The target is a thioredoxin from the bacterium *Ignavigranum ruoffiae*, and the sequence shown may be only one domain of it. Thioredoxins are best known as small proteins that reduce disulfide bonds. The binder is a nanobody, a single antibody domain that meets its target mainly through three loops, CDR1, CDR2 and CDR3. Both chains are numbered sequentially from their first residue, so the nanobody numbers may differ from those of standard antibody schemes.

Target sequence: MVPNYQVEYQLNGVPSSFEFYLFVNPLGMRCYHSEQELIRSINMINSKVDVNILTYHNHQAIYHFLEQININHANLAQRNLYYNIVYKAAVAYKAASLQGKKLGRQFLIRLQELFNHNMEDFSEEMFSDIAKEIGLDLQIFLEDLNSDFVRQLFLKDQKIAREMQVQQTPALVIFQNQSEHDGILIREDITREVILEELDNIVQRYYLSRKEKPRAKAKLSIIHKSEDTRDTSQETFY

Starting nanobody: DVQLQASGGGSVQAGGSLRLSCVASQNFSDSDSLGWYRQVPGSQRERVALIGEDLSLYAGSVEGRFTISRDNAKNSIYLQMNNLKPEDSAVYYCRADTDDGYWGQGTQVTVSS

Folding the sequences together gives this model.
Amino acid sequence: MVPNYQVEYQLNGVPSSFEFYLFVNPLGMRCYHSEQELIRSINMINSKVDVNILTYHNHQAIYHFLEQININHANLAQRNLYYNIVYKAAVAYKAASLQGKKLGRQFLIRLQELFNHNMEDFSEEMFSDIAKEIGLDLQIFLEDLNSDFVRQLFLKDQKIAREMQVQQTPALVIFQNQSEHDGILIREDITREVILEELDNIVQRYYLSRKEKPRAKAKLSIIHKSEDTRDTSQETFY
Amino acid sequence: DVQLQASGGGSVQAGGSLRLSCVASQNFSDSDSLGWYRQVPGSQRERVALIGEDLSLYAGSVEGRFTISRDNAKNSIYLQMNNLKPEDSAVYYCRADTDDGYWGQGTQVTVSS
């Protein structure tokens, strides 16, 4: 029997809420694993969370991706081919997400599974197959794939990644809505244990009340969230 | 987990105008995509309009006649419907791209010849 225990984080008796930004290669297996670890972590907590899985895409990222999958990353034709394939996968993920964040995540997971199962047989027709499998409205999905709207969503992901100083995938940025502290960037070993330890550290700082604990994570960086207006929210992000 | 409720429907003569409103139970982020949908009994729901931070999309059948807008400070989206036609008669719903949620009740629009 699996225990039904969940951890609730509070700050001065007020339930905490968190924003997660996970930057991914939509075809990358390391990103697939980080996505699973993030979802497992969220299922272990009873706090309000907002999960944002964003794409990160440029030529440097493709160079390293090809190295990871043992394709000649010095070959320009191969870099251009996979640059386009990953771009189209990123746009397809954004299009699927327009029909719901959970559906978008299901699309992303299946896409990563299919690509990494047999890369030689991967084709853009698989986007339609996945859309049907998970129950998307196929006609809307196909229209959105070709829309300027979805291209702008992709470009916004890249802008957000730049603002949060993301330079690799997977990368996870965590904000705590009730705190004045800046976001925390986790660049490597995005595991359930690391995620939960960081959430514990945020809460433990508050229970010590008279003393703010220094951050001691070797893989952590302080990230300033871009100023934007959060309607009626009491939380601020920096 | 965001609940959206549409209002502002009614009966109007062809060529008339209506403005629909939709209020959310929780705040929108600038990054959320928000939409209006409609359904005629016995048919599938269709997406009428979608609005993101900087761009909007419209179904071909309503482009040039309908305008979607958002007010994040009021947790609201709007649909201005001009030059209404009998084929625009439907129940109109609003939705956000948050986690899969309930559609809620819509608002009836009836356009008579």

The site is a largely helical face of the target. Its greasy part is formed by Leu98, Ile140 and Phe149, and charged residues surround it: Lys101 and Lys156 are positive, Asp144 negative. In the starting model, the nanobody's Ser33, Leu50, Leu55 and Leu57 all pack against target Phe149, and Leu50 also reaches Leu98. Binder Glu53 pairs its charge with Lys156, framework Arg47 does the same with Asp144, and Asp97 of CDR3 lies on Leu98 while its backbone hydrogen-bonds to that of Lys101.

No one has measured binding here: every structure and every effect described below comes out of a prediction model.

## Trial 1: p.Asp100Val

What happens when a negative CDR3 residue becomes a greasy one? In the starting design, which is the first current lead, binder Asp100 makes only light contact with target Lys102 and Leu103.

The mutation is predicted to weaken binding, so the lead stays as it is. Val100 packs on Lys102 and the whole pose shifts. Ser33 loses Phe149, while Asp99 gains backbone hydrogen bonds to Lys101 and Lys102. A likely reason is that valine gives up a negative charge next to a positive lysine.

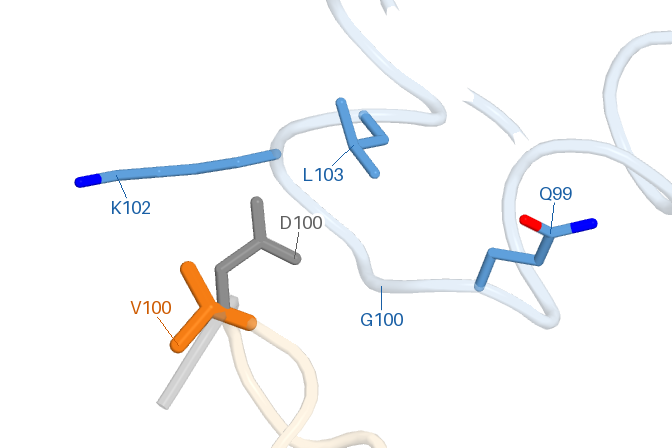
Close-up of p.Asp100Val with target residues Gln99, Gly100, Lys102 and Leu103; the old side chain is gray, the new one orange and the target blue. Each close-up shows one of several predicted models, with close polar atoms joined by dashes; some don't hold up in repeat predictions, and the text doesn't count them.

## Trial 2: p.Ser56Thr

Can one extra methyl group matter at a CDR2 position that has no steady contact with the target? That is the situation of binder Ser56.

This mutation is computed to be favorable, and p.Ser56Thr is carried forward in the current lead. Thr56 just grazes target Phe149. The added methyl may suit that greasy neighbor, but so light a contact explains little of the gain.

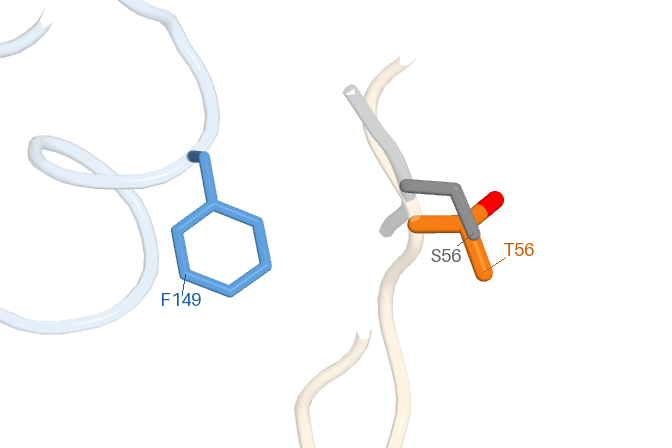
Close-up of p.Ser56Thr with target residue Phe149.

## Trial 3: p.Leu55Tyr

Leu55, in CDR2, packs on target Phe149 and Gln152. Would a larger, aromatic side chain with a hydroxyl group serve as well?

Binding is predicted to weaken greatly, and the lead is unchanged. Tyr55 still packs on Phe149 and now on Leu98, but the pose moves. Ser31 gains hydrogen bonds to Asp50 and Lys101, whereas Glu53 loses its salt bridge with Lys156, and Ser33 and Leu50 both come away from Phe149. Tyrosine is probably too large or too polar to take leucine's place without disturbing its neighbors.

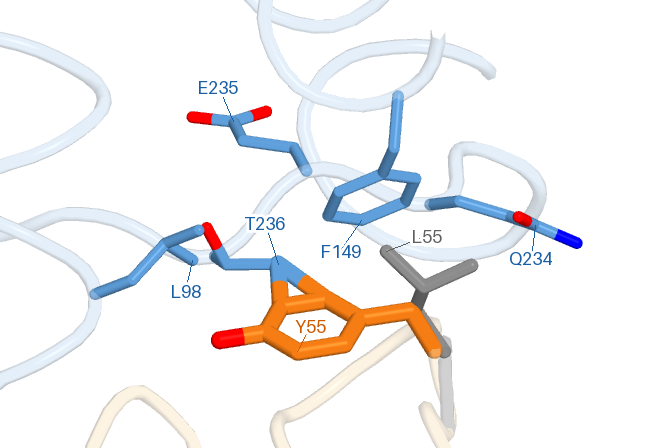
Close-up of p.Leu55Tyr, with the old binder laid onto the new pose and target residues Leu98, Phe149, Gln234, Glu235 and Thr236.

## Trial 4: p.Glu53Leu

In the current lead, binder Glu53 forms a salt bridge with target Lys156. What if leucine, of similar size but uncharged, takes over?

The change is computed to be strongly unfavorable and is not kept. Leu53 does pack on Lys156, but the salt bridge is gone, and Ser33 no longer packs on Phe149. The inference is that a purely greasy side chain, with no polar group to offer, is a poor partner for a charged lysine.

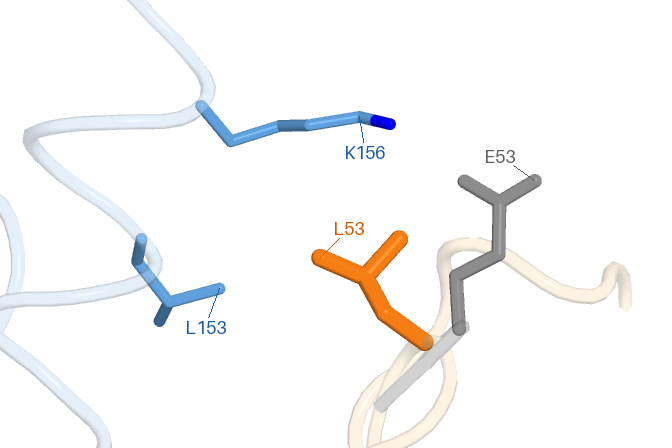
Close-up of p.Glu53Leu with target residues Leu153 and Lys156.

## Trial 5: p.Asp54Tyr

Next door, binder Asp54 has no steady contact with the target. Does that leave room for a large aromatic residue?

Apparently not: the mutation is predicted to weaken binding by a wide margin, and the lead stands. Tyr54 only brushes Lys156, and no other contact is recorded as changing. The contacts therefore don't account for the size of the loss.

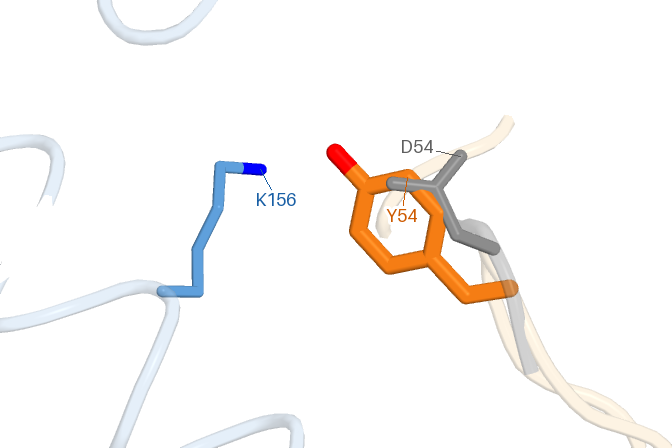
Close-up of p.Asp54Tyr with target residue Lys156.

## Trial 6: p.Glu53Asp

Back at position 53, where Glu53 pairs with target Lys156, how does the shorter acid, aspartate, compare?

Predicted binding is essentially unchanged, so glutamate stays in the lead. Asp53 forms the same salt bridge with Lys156. Keeping the negative charge seems to be enough here, despite the shorter side chain.

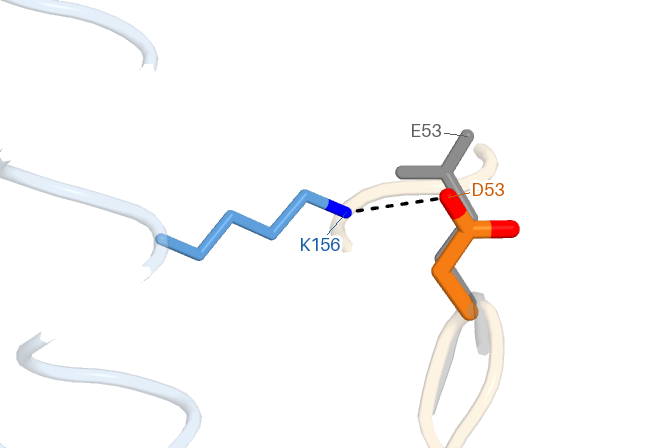
Close-up of p.Glu53Asp with target residue Lys156.

## Trial 7: p.Asp99Glu

Now the acid gets longer instead of shorter. Binder Asp99, in CDR3, lightly touches target Gly100 and Lys101. What might a longer reach bring?

The mutation is predicted to strengthen binding, and p.Asp99Glu joins p.Ser56Thr in the current lead. Glu99 forms a salt bridge with target Arg105, and its backbone hydrogen-bonds to those of Lys101 and Lys102. The backbone of Thr98 also gains a bond to Lys101, while that of Asp97 loses one. The longer acid probably helps by bringing its negative charge to a positive arginine.

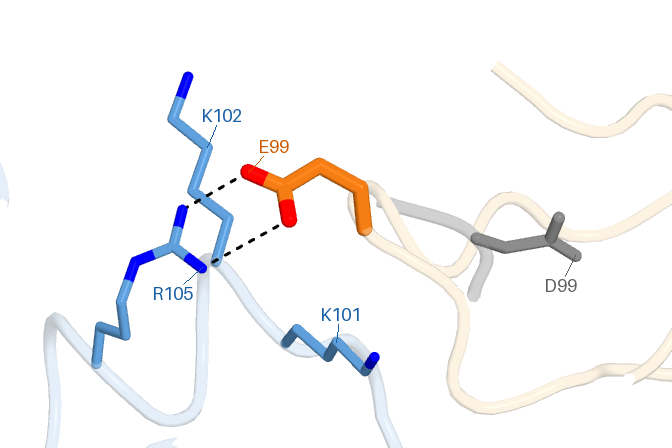
Close-up of p.Asp99Glu, with the old binder laid onto the new pose and target residues Lys101, Lys102 and Arg105.

## Trial 8: p.Gly52Lys, p.Glu53Tyr and p.Asp97Asn

Three mutations arrive together, two in CDR2 and one in CDR3. Gly52 barely meets target Phe149, Glu53 holds its salt bridge with Lys156, and Asp97 packs on Leu98. Can the trio make up for losing that salt bridge?

Together they are computed to be strongly favorable, and all three are carried forward. The pose shifts. Lys52 packs on target Leu98 and Leu153, and Tyr53 on Leu153 and Lys156. Asn97 packs on Leu98 and Gln99, and its side chain hydrogen-bonds to the backbone of Leu98. In CDR1, Ser29 gains a hydrogen bond to Asp50, and Ser31 gains bonds to Asn52 and Lys101. Against this, Ser33 loses Phe149 and Arg95 loses its contacts with Gln99. The broader surface of Tyr53 may help, but nothing here separates the three contributions.

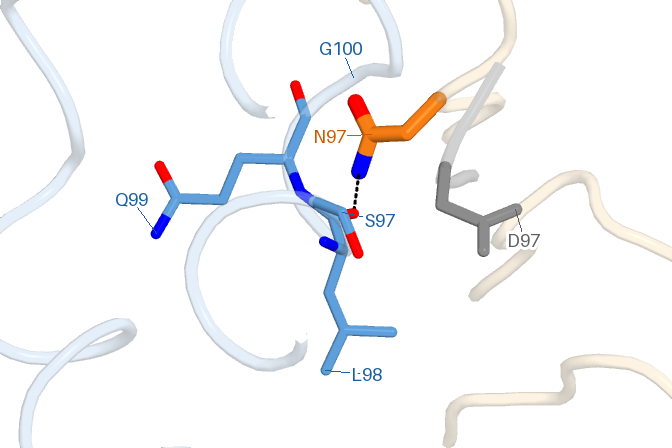
Close-up of p.Asp97Asn with target residues Ser97, Leu98, Gln99 and Gly100.

## Trial 9: p.Ser29Asn, p.Lys52Tyr and p.Leu55Phe

Would more bulk in CDR2, along with a change in CDR1, add to the current lead? There, Ser29 hydrogen-bonds to target Asp50, Lys52 packs on Leu98 and Leu153, and Leu55 packs on Phe149, Gln152 and Leu153.

The combination is predicted to weaken binding, and none of it is kept. Tyr52 holds the same two leucines, and Phe55 even adds contact with Lys156. But Asn29 only grazes Asp50 and Lys101, Tyr53 loses Leu153, and Asp54 loses a salt bridge with Lys156. The lost polar contacts may outweigh the added bulk, though the trial can't say which mutation is responsible.

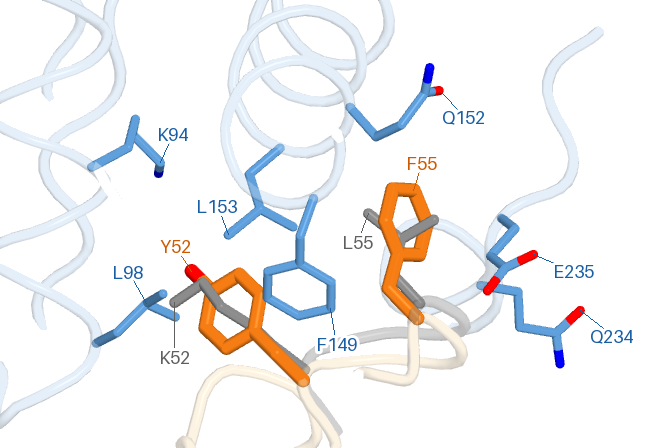
Close-up of p.Leu55Phe and p.Lys52Tyr with target residues Lys94, Leu98, Phe149, Gln152, Leu153, Gln234 and Glu235.

## Trial 10: p.Asp54Thr

In the current lead, binder Asp54 does have a steady partner: it forms a salt bridge with target Lys156. What does it cost to replace it with a small, uncharged threonine?

By prediction, next to nothing: binding is about the same, and aspartate stays. Thr54 packs on Thr232, Ser233 and Gln234, near the end of the target chain, and its side chain hydrogen-bonds to the backbone of Ser233 and Glu235. These new polar contacts may offset the lost charge pair.

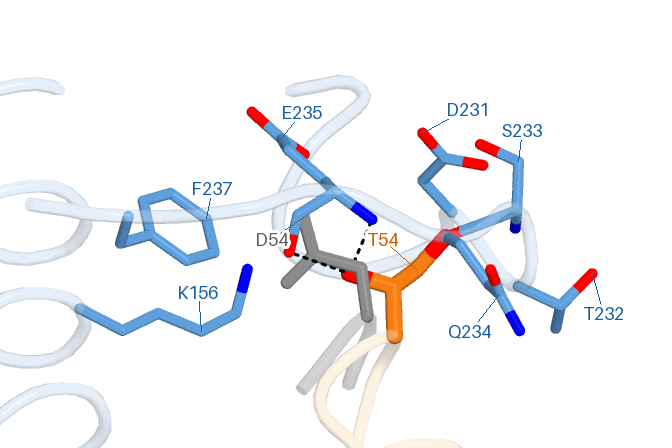
Close-up of p.Asp54Thr with target residues Lys156, Asp231, Thr232, Ser233, Gln234, Glu235 and Phe237.

## Trial 11: p.Asn27Trp

Asn27 sits in CDR1 and makes slight contact with target Lys48. Is this edge of the interface worth filling with the largest side chain available?

The model sees no real difference, and the lead remains. Trp27 does pack on Lys48, yet the extra contact earns nothing measurable in the prediction. Perhaps covering a charged lysine at this spot is worth little.

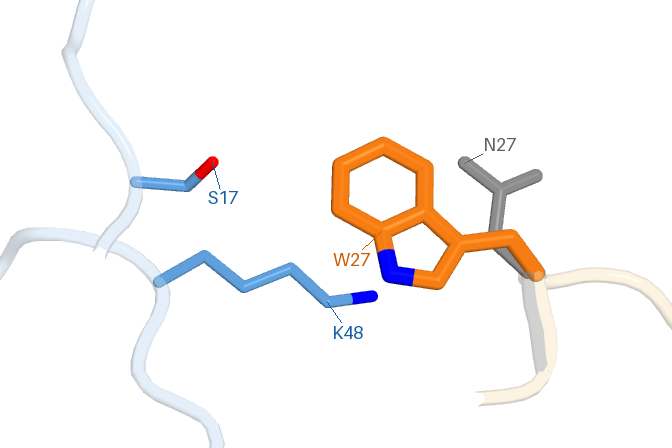
Close-up of p.Asn27Trp with target residues Ser17 and Lys48.

## Trial 12: p.Ser31Leu, p.Asn97Lys and p.Thr98Ile

Three more mutations come as a set. Ser31 hydrogen-bonds to target Asn52 and Lys101. Asn97 packs on Leu98 and Gln99 and bonds to the backbone of Leu98, and the backbone of Thr98 bonds to that of Lys101. How much of this network survives?

The set is computed to be strongly unfavorable and is dropped. Lys97 keeps the contacts of Asn97, but Leu31 swaps its hydrogen bonds for packing on Tyr21 and Asn52, and Ile98 merely skims Lys101. The pose shifts, Leu50 loses both Leu98 and Phe149, and Lys52 comes close to the like-charged Lys94. Leucine has no polar group with which to replace serine's hydrogen bonds, which may be part of the loss, but the three effects can't be told apart.

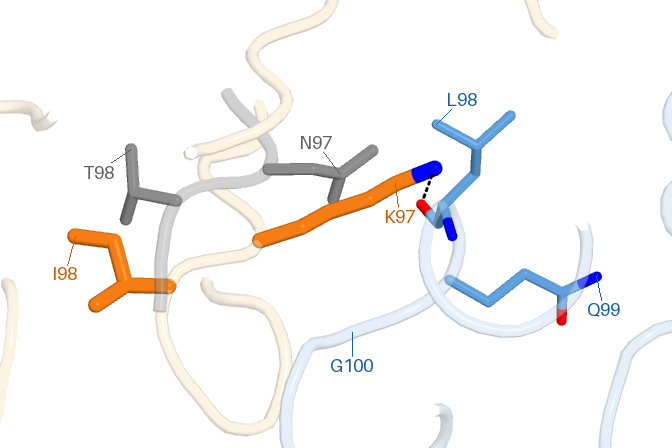
Close-up of p.Asn97Lys and p.Thr98Ile with target residues Leu98, Gln99 and Gly100.

## Trial 13: p.Leu55Ile

Leu55 packs on target Phe149, Gln152 and Leu153. Does it matter if the same greasy bulk is branched differently?

Hardly at all, according to the model, and leucine is retained. Ile55 touches the same three residues. Nearby, Leu50 and Lys52 lose Leu98, and Lys52 approaches Lys94, without a visible penalty. Similar size and greasiness probably explain the match.

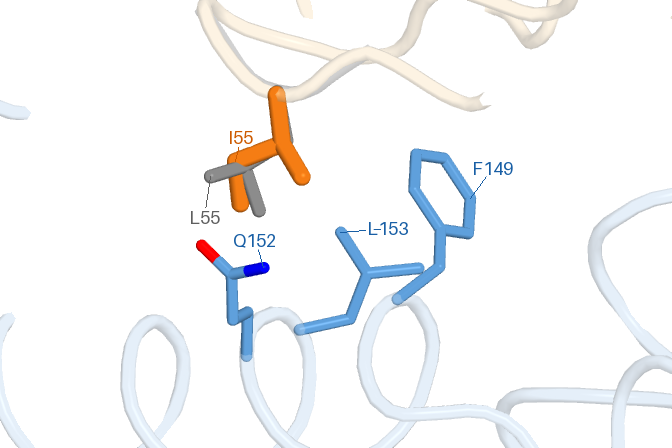
Close-up of p.Leu55Ile with target residues Phe149, Gln152 and Leu153.

## Trial 14: p.Thr98Leu

Thr98 contributes a backbone hydrogen bond to target Lys101. Is its side chain needed as well?

Swapping it leaves predicted binding level, and the lead doesn't change. Leu98 of the binder keeps the same backbone bond to Lys101. Since the recorded contact belongs to the backbone, the side chain itself seems to matter little here.

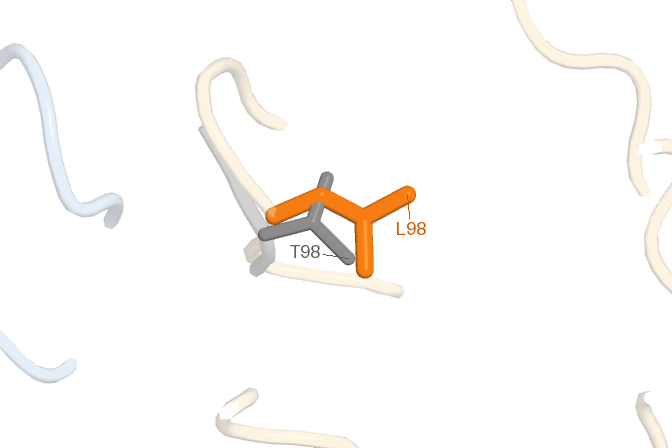
Close-up of p.Thr98Leu, where no target residue is close enough to be drawn.

## Trial 15: p.Leu50Ile

Leu50 packs on both target Leu98 and Phe149. Can isoleucine fill in?

The two come out as near equals in the prediction, and leucine stays. Ile50 keeps Phe149 but gives up Leu98, as does Lys52, which again nears Lys94. Holding on to Phe149 with a greasy side chain of equal size may be what preserves the result.

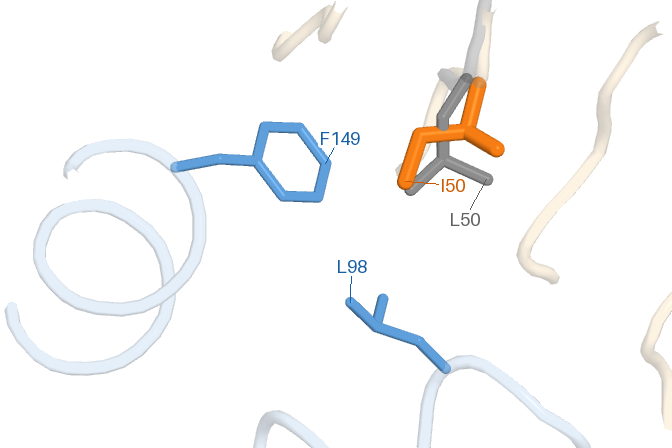
Close-up of p.Leu50Ile with target residues Leu98 and Phe149.

## Trial 16: p.Asn27Gln

At the CDR1 edge again, Asn27 lightly touches target Lys48. Does a slightly longer side chain of the same chemistry change anything?

It is computed to be neutral, and asparagine remains. Gln27 touches Lys48 just as lightly, in keeping with two side chains that are so alike.

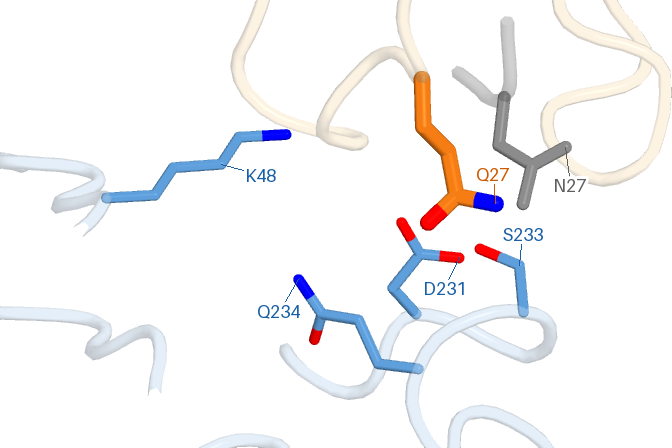
Close-up of p.Asn27Gln with target residues Lys48, Asp231, Ser233 and Gln234.

## What this target wants from a binder

The overall best design is the lead set in trial 8. It carries p.Ser56Thr, p.Asp99Glu, p.Gly52Lys, p.Glu53Tyr and p.Asp97Asn, and it is predicted to bind far better than the start, in a pose the model holds with confidence.

Final nanobody: DVQLQASGGGSVQAGGSLRLSCVASQNFSDSDSLGWYRQVPGSQRERVALIKYDLTLYAGSVEGRFTISRDNAKNSIYLQMNNLKPEDSAVYYCRANTEDGYWGQGTQVTVSS

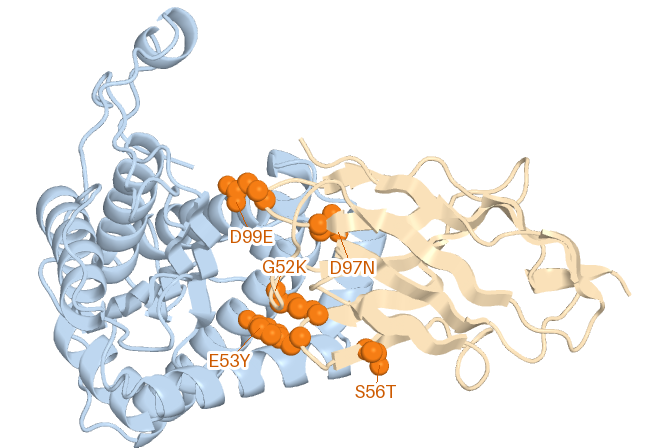
The whole final complex, with the target pale blue, the binder pale orange, and the side chains that differ from the start shown as orange spheres.

The predictions favor a greasy center in CDR2, facing target Phe149 and Leu98. Positions 50 and 55 want a medium-sized aliphatic side chain, and leucine and isoleucine do equally well at both. Tyrosine at 55 is best avoided, and phenylalanine there appears only in a combination that loses. Leu57 also packs on Phe149 but is never varied.

Near Lys156, position 53 accepts either acid, while leucine is strongly disfavored. Tyrosine at 53 belongs to the best design, but its own share is unknown because it arrives with Lys52 and Asn97. At position 54, aspartate and threonine are level in the later lead, and tyrosine is a poor choice in the earlier one.

In CDR3, negative charge suits the positive residues around it. Glutamate at 99, paired with Arg105, is favored over aspartate, and Asp100 over valine. Position 98 works mainly through its backbone, so threonine and leucine are interchangeable; isoleucine is seen only within a losing set. Asn97 bonds well to the backbone of Leu98, though its value is never isolated.

In CDR1, Ser29 and Ser31 supply hydrogen bonds to the target's Asp50, Asn52 and Lys101. The combinations that replace them do worse, which hints that small polar residues belong there without proving it. Position 27 is tolerant and offers little to gain. Framework Arg47, paired with Asp144, is untested and seems sensible to keep.